# Designing a minibinder against a diatom ABM domain protein

One lysine on a helix of this target offers a binder two kinds of chemistry: its charged tip can pair with acids, while its hydrocarbon stem lies beside a leucine and a methionine. It belongs to an ABM domain-containing protein from Bacillariophyta, the diatoms. All the complexes described here are modeled, and their binding outcomes are predictions rather than measurements.

Target sequence: MLGSSNRSNQRGGINGLHLLTLAAVVSVYVVGRSVFGSSSYVRRSHQQNDPAFSLLVKLRFEEESYKQQFLRDIGPVASYVKQHEPQTLAYEVLLSDSDPLQVLIIERYADKEKAYLEIHKSSEEFLQFRPKLKAMMEEGKVSMDGHSYIDSQVGFF

Starting minibinder, 78 residues: SSSYSLYEAWRRIKEERERAERSSEGREPLEYLLADLDEEERRIFEEVASMDEEEFEEWIRRVKNSKKAAILLLLFII

Modelled complex:
């Protein structure tokens, strides 16, 4: 009888990262269903001083051309993050399926202090991108609404 | 942008400043954040970091849809 739940090390597979919207430090949640003969793994609870850190950033552009400029500008950042930031667990640029001028960026870091503040926000590719987005915001070409989250230990990545 | 995002950015600034005041370990993440800011961005950081909630609510009303609001969002959201 195989009793272990099938848990892949790659959660969703496409860029090796998983997406979830959460806030605040959270408790351990163990997914206990198992399928046979296979190993199971236990989700490690996130500790209060080093929880995984998620950002959800919604952008709405005034015109399609500004959205396309943003996509061109963030492309090098996303590529660099994939290749060089193993502690950036998700970096997704999503297009709304109902509002063509809206983009959602989902970012997930192993922790806020090191992976996000020290590594990602100090990277050369991010620092080349940041003033371009700043200029668009200052000129009223895009608006931003964003929030940060920590894992609830409900669900998975 | 919504005022929720501005409130969240402000609370994160307050949080990071309080950590930096408590210990040298709290100071390091703030130093990384500030190192890449220009003078205008640093002025906005300092301005809002000194506010209590009532002062910040007045600030939001004053700067809504302005360059200052955009800069505040960029400090901690993206």
């Amino acid at each position: 009888m195989l009793g272990s739940s099938n848990r892949s090390n790659q959660r969703g597979g496409i860029n090796g990262l998983h997406l979830l919207t959460l806030a605040a430090v959270v408790s351990v949640y163990v997914v206990g269903r198992s399928v046979f003969g296979s190993s199971s793994y236990v989700r490690r609870s996130h500790q209060q001083n080093d929880p995984a850190f998620s950002l959800l950033v919604k952008l709405r552009f005034e015109e399609e051309s500004y959205k396309q400029q943003f996509l061109r500008d963030i492309g090098p950042v996303a590529s660099y993050v994939k290749q060089h930031e193993p502690q950036t667990l998700a970096y997704e640029v999503l297009l709304s399926d109902s509002d063509p001028l809206q983009v959602l960026i989902i970012e997930r870091y192993a922790d806020k202090e090191k992976a996000y503040l020290e590594i990602h926000k100090s990277s050369e590719e991010f620092l080349q991108f940041r003033p371009k987005l700043k200029a668009m915001m200052e000129e009223g070409k895009v608006s931003m609404d964003g929030h940060s989250y920590i894992d609830s230990q409900v669900g998975f990545f | 942008s919504s005022s929720y995002s501005l409130y969240e950015a402000w609370r994160r600034i307050k949080e990071e400043r309080e950590r930096a005041e408590r210990s040298s370990e709290g100071r390091e993440p703030l130093e990384y954040l500030l190192a890449d800011l220009d003078e205008e961005e640093r002025r906005i950081f300092e301005e809002v970091a000194s506010m209590d909630e009532e002062e910040f609510e007045e600030w939001i009303r004053r700067v809504k849809n302005s360059k200052k609001a955009a800069i505040l969002l960029l400090l901690f959201i993206i």

That lysine is target K134. At the start, binder D38 and E41 pair with its charge, while I71 and L74 of binder helix 5 rest against it. Binder helix 1 follows the target strand from D145 to S148, helix 2 meets the helical surface around target E113 and E118, and the tail reaches target V57 and M144. Each round mutates the parent, meaning the best design so far, and is judged against it.

## Helix 5 and the strand beside helix 1

Round 1 combines L74S and F76Q, both in helix 5. As a variant of the parent, this is a weaker predicted binder. In the parent, L74 lies against target L133, K134 and M137, and the backbone of F76 hydrogen bonds to target Y116. The variant cannot be placed reliably on the target, so its contacts are unknown. Trading hydrophobic side chains for polar ones plausibly costs packing, but the two effects cannot be separated.

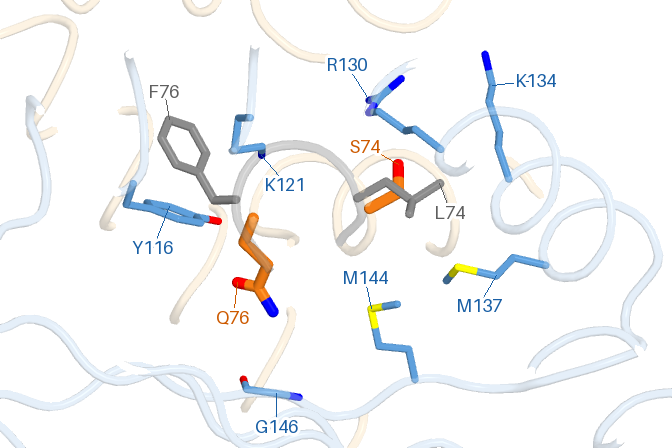
L74S and F76Q, with the variant laid onto the parent's pose near target Y116, K134 and M137; old side chains are gray, new ones orange and target residues blue. Dashes in these pictures mark polar contacts in a single prediction; the discussion ignores those that don't recur across predictions.

Round 2 brings E8Y in helix 1 and D36V in helix 2. Predicted affinity for the target: greatly improved. Binder E8 hydrogen bonds to target H147 and S148; the tyrosine keeps a bond to S148 and packs against both residues. At position 36, valine replaces a carboxylate against target L127, a more natural match for a leucine. The backbone of binder S2 also gains a hydrogen bond to target D145. Better packing at either site could explain the gain, and both mutations are carried forward.

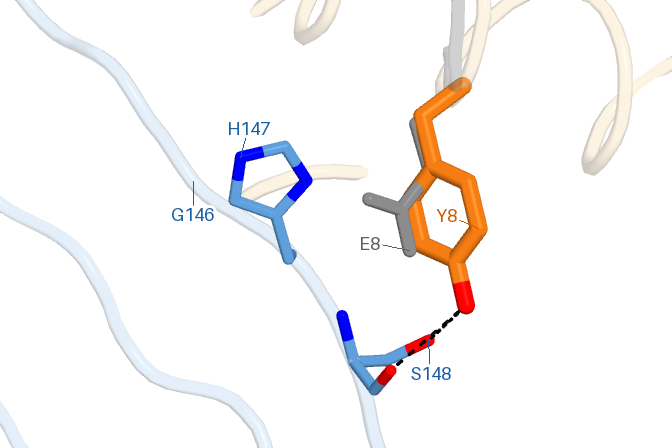
E8Y beside target G146, H147 and S148.

Round 3 makes Y8D, which is expected to weaken the complex. The short aspartate only grazes target G146, H147 and S148, losing the tyrosine's packing and hydrogen bond. The binder shifts, and its S1 and S2 lose their hydrogen bonds to target M144 and D145. The ring appears to help seat the start of helix 1 along the strand, and Y8 stays.

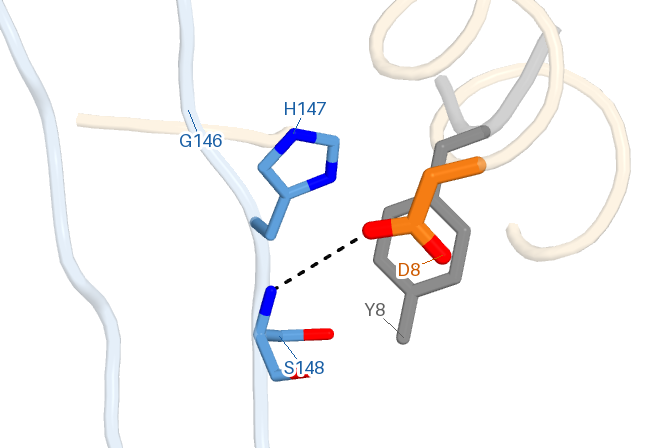
Y8D with target G146, H147 and S148.

## Around target R130, K134 and M137

Round 4 pairs D38E, in the loop after helix 2, with A70L in helix 5. This variant is a far weaker predicted binder than its parent. Either acid at position 38 forms a salt bridge with target K134, and the leucine extends the alanine's contact with target M137 to E138. Meanwhile, the backbone of binder I78 loses a hydrogen bond to target Y116. These modest changes do not explain so large a drop. Neither mutation is kept.

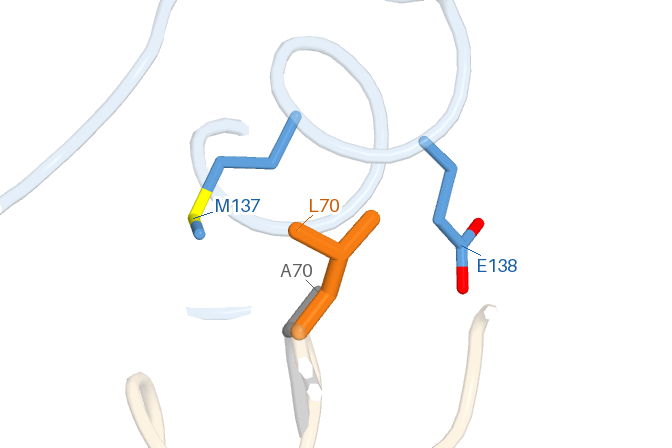
A70L near target M137 and E138, with the parent laid onto the new pose.

Round 5 introduces E41D in helix 3 together with L74I. Computed affinity: much worse, so the parent stands. The shorter acid keeps its salt bridge to target K134 but loses the one to R130. Isoleucine still meets target L133, K134 and M137 and adds R130, yet the backbone hydrogen bond from position 74 to target K121 disappears. The pose moves, and binder S1, S2 and E15 lose polar contacts. Isoleucine branches close to the backbone and may fit poorly here, although this round does not isolate it.

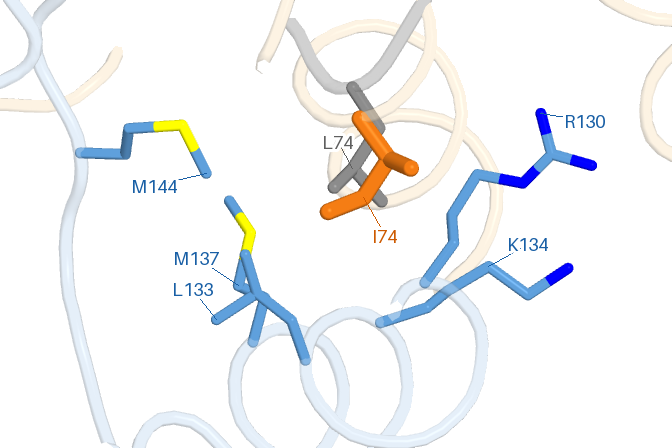
L74I among target R130, L133, K134, M137 and M144.

Round 6 makes L37I in the loop and E40D in helix 3, a pair expected to leave the complex about as strong as before. Either side chain at position 37 only brushes target R130. Binder D40 gains a salt bridge with target K134 but, like the glutamate, sits near the like charge of target E138. As the pose adjusts, binder Y32 gains a hydrogen bond to target E118 and binder E15 loses its salt bridge to target K112. Gains and losses seem to cancel, and the parent is retained.

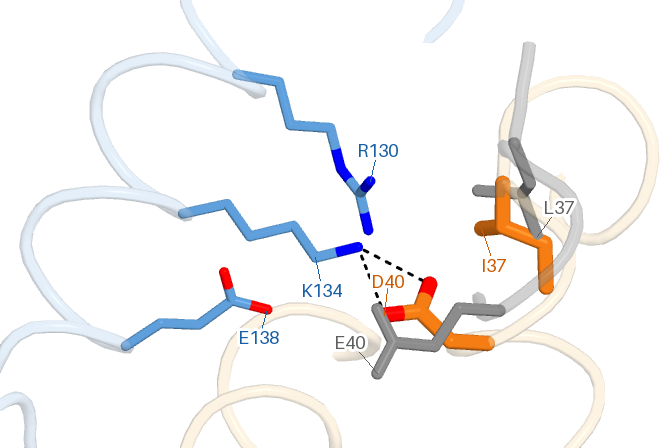
E40D and L37I near target R130, K134 and E138.

Round 7 combines R12V in helix 1 with E41D. The variant is a stronger predicted binder than its parent. Binder R12 hydrogen bonds to target S148, but also places a positive charge near target K112. Valine gives up the bond and removes the repulsion, making little contact itself. This time D41 bridges to both target R130 and K134. Binder E40 gains a salt bridge to target K134, while binder E15 loses its own to target K112.

Relief of repulsion is a reasonable explanation, though neither mutation is tested alone. Since E41D can be part of an improvement, suspicion for round 5 leans toward L74I. R12V and E41D both join the parent.

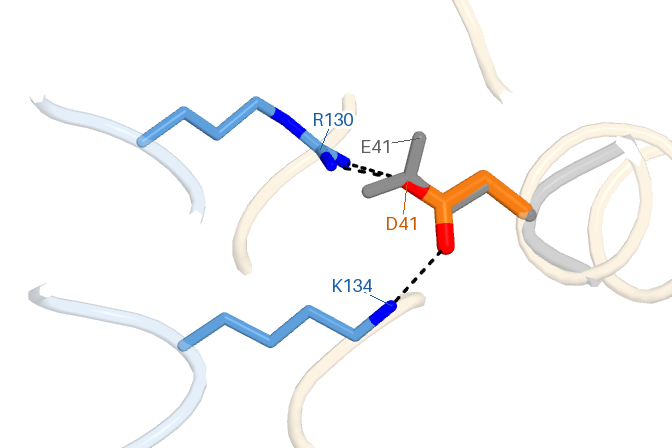
E41D with target R130 and K134, the earlier binder laid onto the new pose.

## Helix 2, helix 5 and the tail

Round 8 makes P29I in helix 2. Modeled affinity: sharply worsened. The proline rests against target E113 and L117, whereas the isoleucine finds no lasting contact. The binder shifts, and its L74 loses the backbone hydrogen bond to target K121. Proline's compact ring restricts the backbone, which may help position helix 2. It remains in the parent.

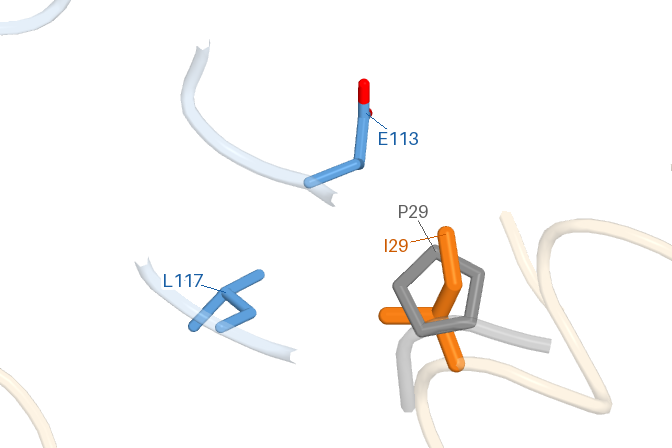
P29I beside target E113 and L117.

Round 9 changes helix 5 with K67R and L74A, which together are expected to weaken the complex greatly. The arginine adds a salt bridge to target E138 but brings its charge close to target K134. Alanine loses the leucine's packing against target L133, K134 and M137, along with the backbone bond to target K121. In the shifted pose, helix 1 forms different salt bridges and binder Y8 no longer packs against target H147. Lost hydrophobic bulk is a likely cause, though K67R may contribute. Both are dropped.

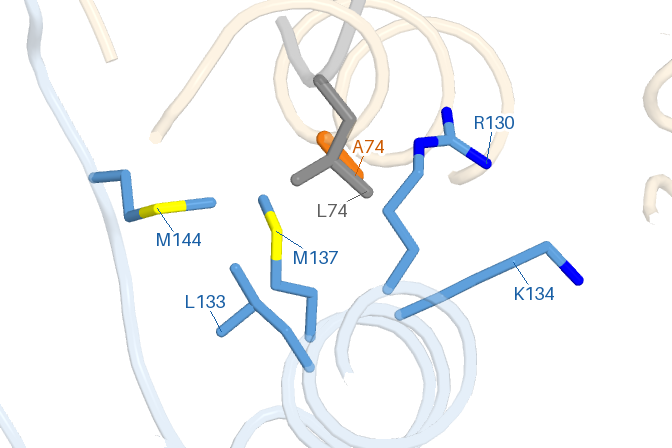
L74A among target R130, L133, K134, M137 and M144.

Round 10 makes I77L in the tail, giving a stronger predicted binder than the parent. Both isomers contact target V57, M144 and G146, so the visible differences lie elsewhere. Binder L74 now reaches target M144, binder E16 meets target L117, and binder E15 regains its salt bridge to target K112. In exchange, binder I78 loses contact with target M144 and its backbone bonds to target Y116 and K121. Moving the branch point outward may let neighboring residues settle better, but the contacts alone do not establish why. I77L is carried forward.

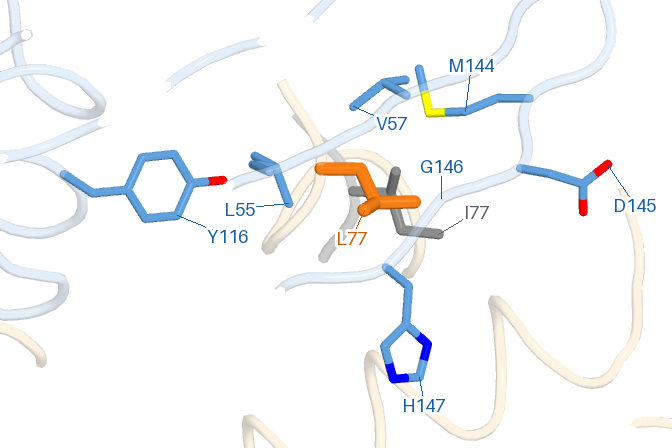
I77L with surrounding target residues, including V57, M144 and G146.

Round 11 pairs S5D in helix 1 with I78L in the tail. Predicted affinity: much reduced. The serine hydrogen bonds to target D145; aspartate replaces that bond with a meeting of negative charges, while keeping the bond to the backbone of target G146. Binder I78 sits in a hydrophobic pocket of target F70, I105, F126, F129 and L133. Leucine keeps I105 and F126 but trades the others for target V57 and M144. Either the repulsion or the altered fit could be responsible, and neither mutation is adopted.

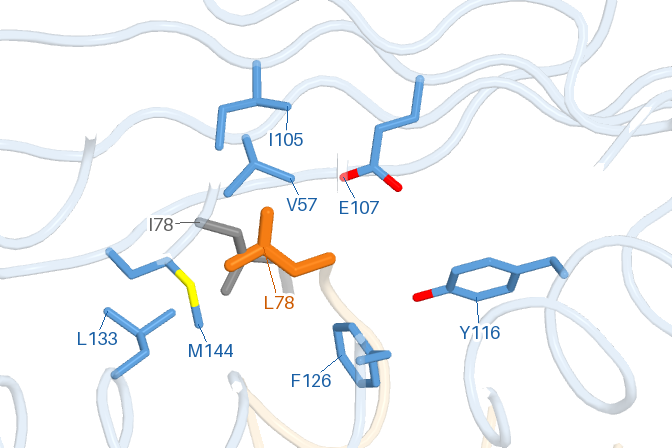
I78L with surrounding target residues, including V57, I105, F126 and M144.

## The charged rim and the strand

Round 12 introduces R19Y in helix 1 and D41W in helix 3, which are expected to weaken the complex substantially. Binder R19 forms a salt bridge with target E113; tyrosine instead lies against target E113 and L117 and hydrogen bonds to E118. Tryptophan covers target R130, P131 and K134 but cannot reproduce the aspartate's salt bridges. The pose changes, and binder Y8 loses its bond to target S148. Aromatic packing seems a poor exchange for charge pairing at one or both sites, and the parent stands.

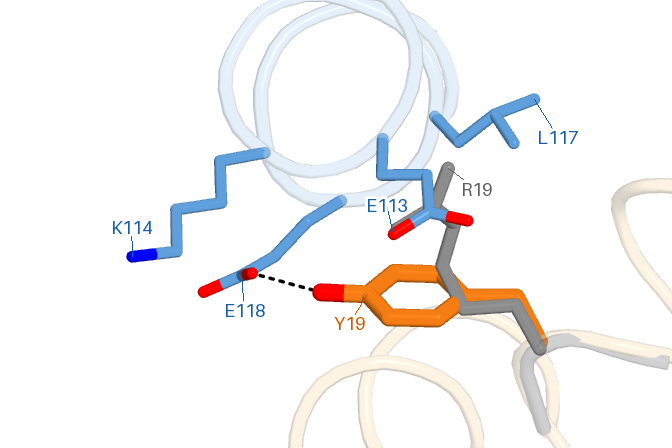
R19Y near target E113, K114, L117 and E118, with the parent laid onto the new pose.

Round 13 combines P29I with L37F. Relative to the parent, this is a far weaker predicted binder. The isoleucine touches target E113 but not L117, while phenylalanine packs against target R130, which the leucine hardly reaches. The binder moves, separating its E16 from target L117 and its L77 from target V57. The result agrees with round 8 in suggesting a positioning role for proline. The effect of L37F alone is unknown, and neither mutation is kept.

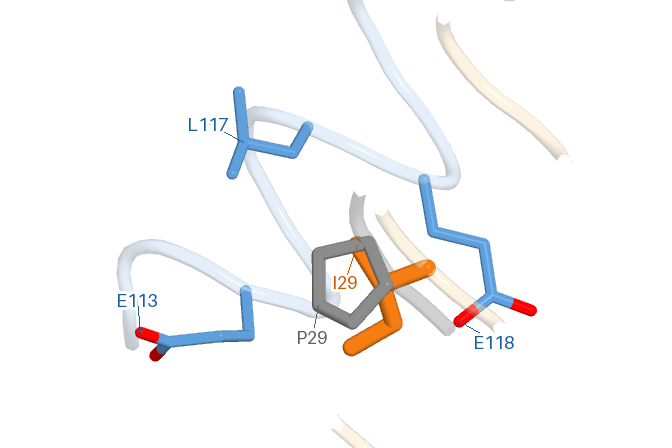
P29I near target E113, L117 and E118, with the parent laid onto the new pose.

Round 14 applies Y8D to the current parent. Computed affinity: greatly worsened. Aspartate now hydrogen bonds to target H147, but the ring's packing and its bond to target S148 are gone. The pose shifts, and binder L77 loses contact with target V57 and M144. Both acids seen at position 8 can hydrogen bond, so the tyrosine's advantage probably comes from its broad ring. Y8 is retained.

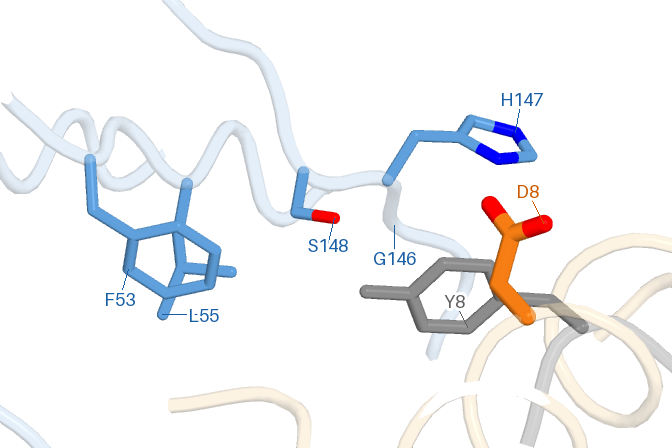
Y8D with target F53, L55, G146, H147 and S148.

Round 15 makes E16Y in helix 1 and E40K in helix 3, a pair expected to weaken the complex severely. Tyrosine lies against target K112 and L117 but forfeits the glutamate's salt bridge to K112. The lysine at position 40 turns repulsion from target E138 into a salt bridge, at the price of the bridge to target K134. Binder E15 also loses its pairing with target K112, and binder L74 parts from target M144. Taking acidic partners from the target's lysines may outweigh the gains. The parent is unchanged.

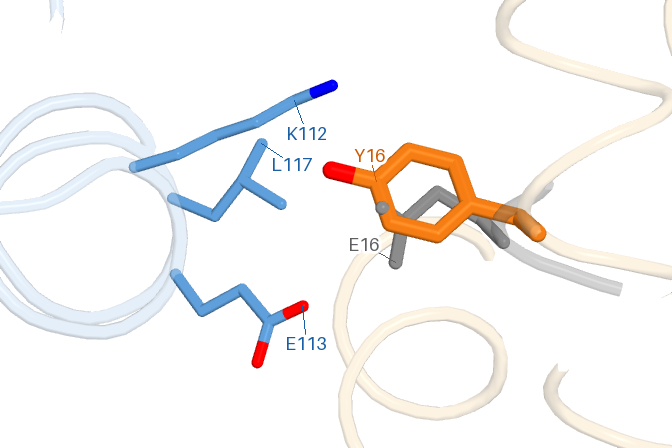
E16Y beside target K112, E113 and L117.

Round 16 makes P29I alone, and the variant is a weaker predicted binder than the current parent. Here the isoleucine keeps the proline's contacts with target E113 and L117 and adds E118. Elsewhere, binder E15 loses its bridge to target K112, and binder E16 loses contact with target L117. Isoleucine thus fares worse whether or not it touches the target, which suggests that proline's shape or backbone constraint matters more than contact alone. P29 stays.

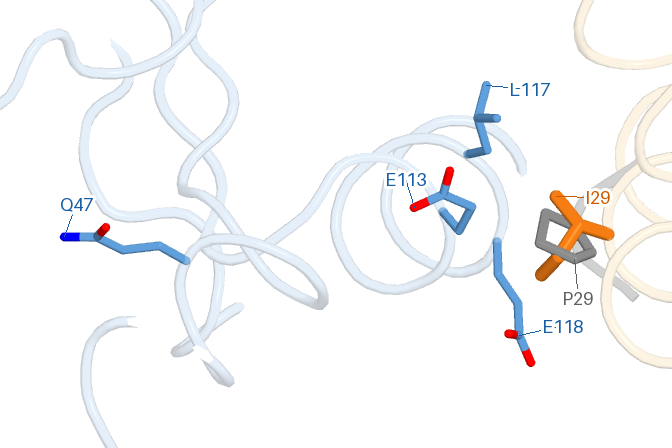
P29I with target Q47, E113, L117 and E118.

Round 17 combines Y8D and R19A in helix 1. Modeled affinity: much worse. Aspartate again offers only a hydrogen bond to target H147, and alanine loses the arginine's salt bridge and packing with target E113. Binder S1 and S2 also lose their bonds to target M144 and D145. Since Y8D alone causes a large predicted loss in this parent, the cost of R19A cannot be judged. Both are set aside.

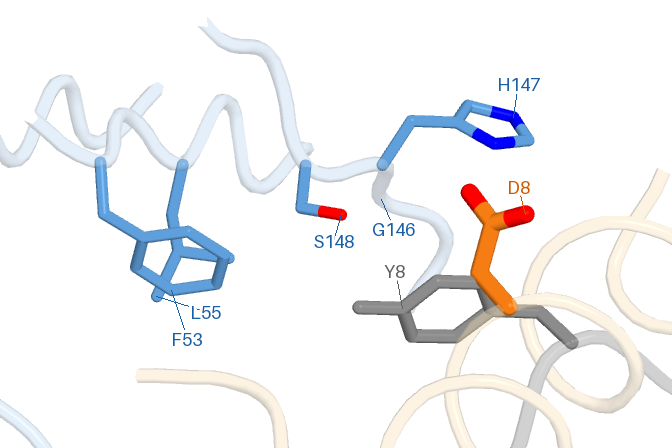
Y8D near target F53, L55, G146, H147 and S148.

## The whole interface

The best design is the one from round 10, carrying E8Y, R12V, D36V, E41D and I77L. It is predicted to bind far better than the starting design, and its interface is modeled with confidence.

Final sequence: SSSYSLYYAWRVIKEERERAERSSEGREPLEYLLAVLDEEDRRIFEEVASMDEEEFEEWIRRVKNSKKAAILLLLFLI

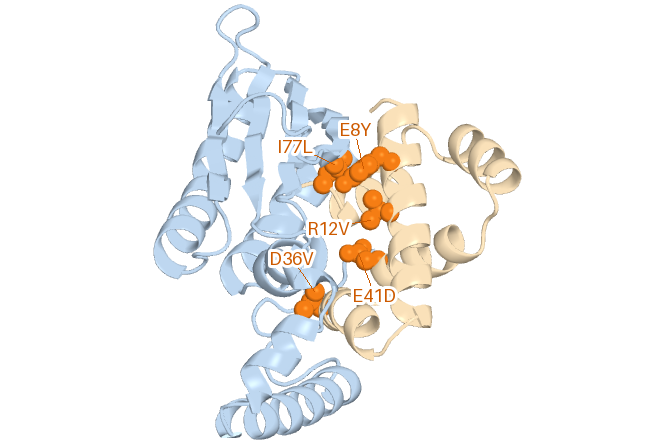
The whole final complex, with the target pale blue, the binder pale orange and side chains that differ from the start as orange spheres.

The clearest preferences come from single mutations. The predictions favor tyrosine over aspartate at binder position 8, against target H147 and S148; proline over isoleucine at 29, against target E113 and L117; and leucine over isoleucine at 77, against target V57 and M144.

Paired mutations support the rest more tentatively. For hydrophobic packing, the predictions favor valine at binder position 36 against target L127, leucine at 74 beside target L133 and M137, and isoleucine at 78 in the phenylalanine-lined pocket. They favor small residues elsewhere: alanine at 70 and a hydrogen-bonding serine at 5. Around the rim they favor complementary charges, with acids at binder positions 38, 40 and 41 facing target K134 and R130, acids at 15 and 16 facing target K112, and arginine at 19 facing target E113.

The models argue against a positive charge near target K112, an acid beside target D145, a small or polar residue at binder position 74, and aromatic rings in place of salt bridges. A new local contact often comes with losses at distant positions, so each mutation is best judged across the whole interface.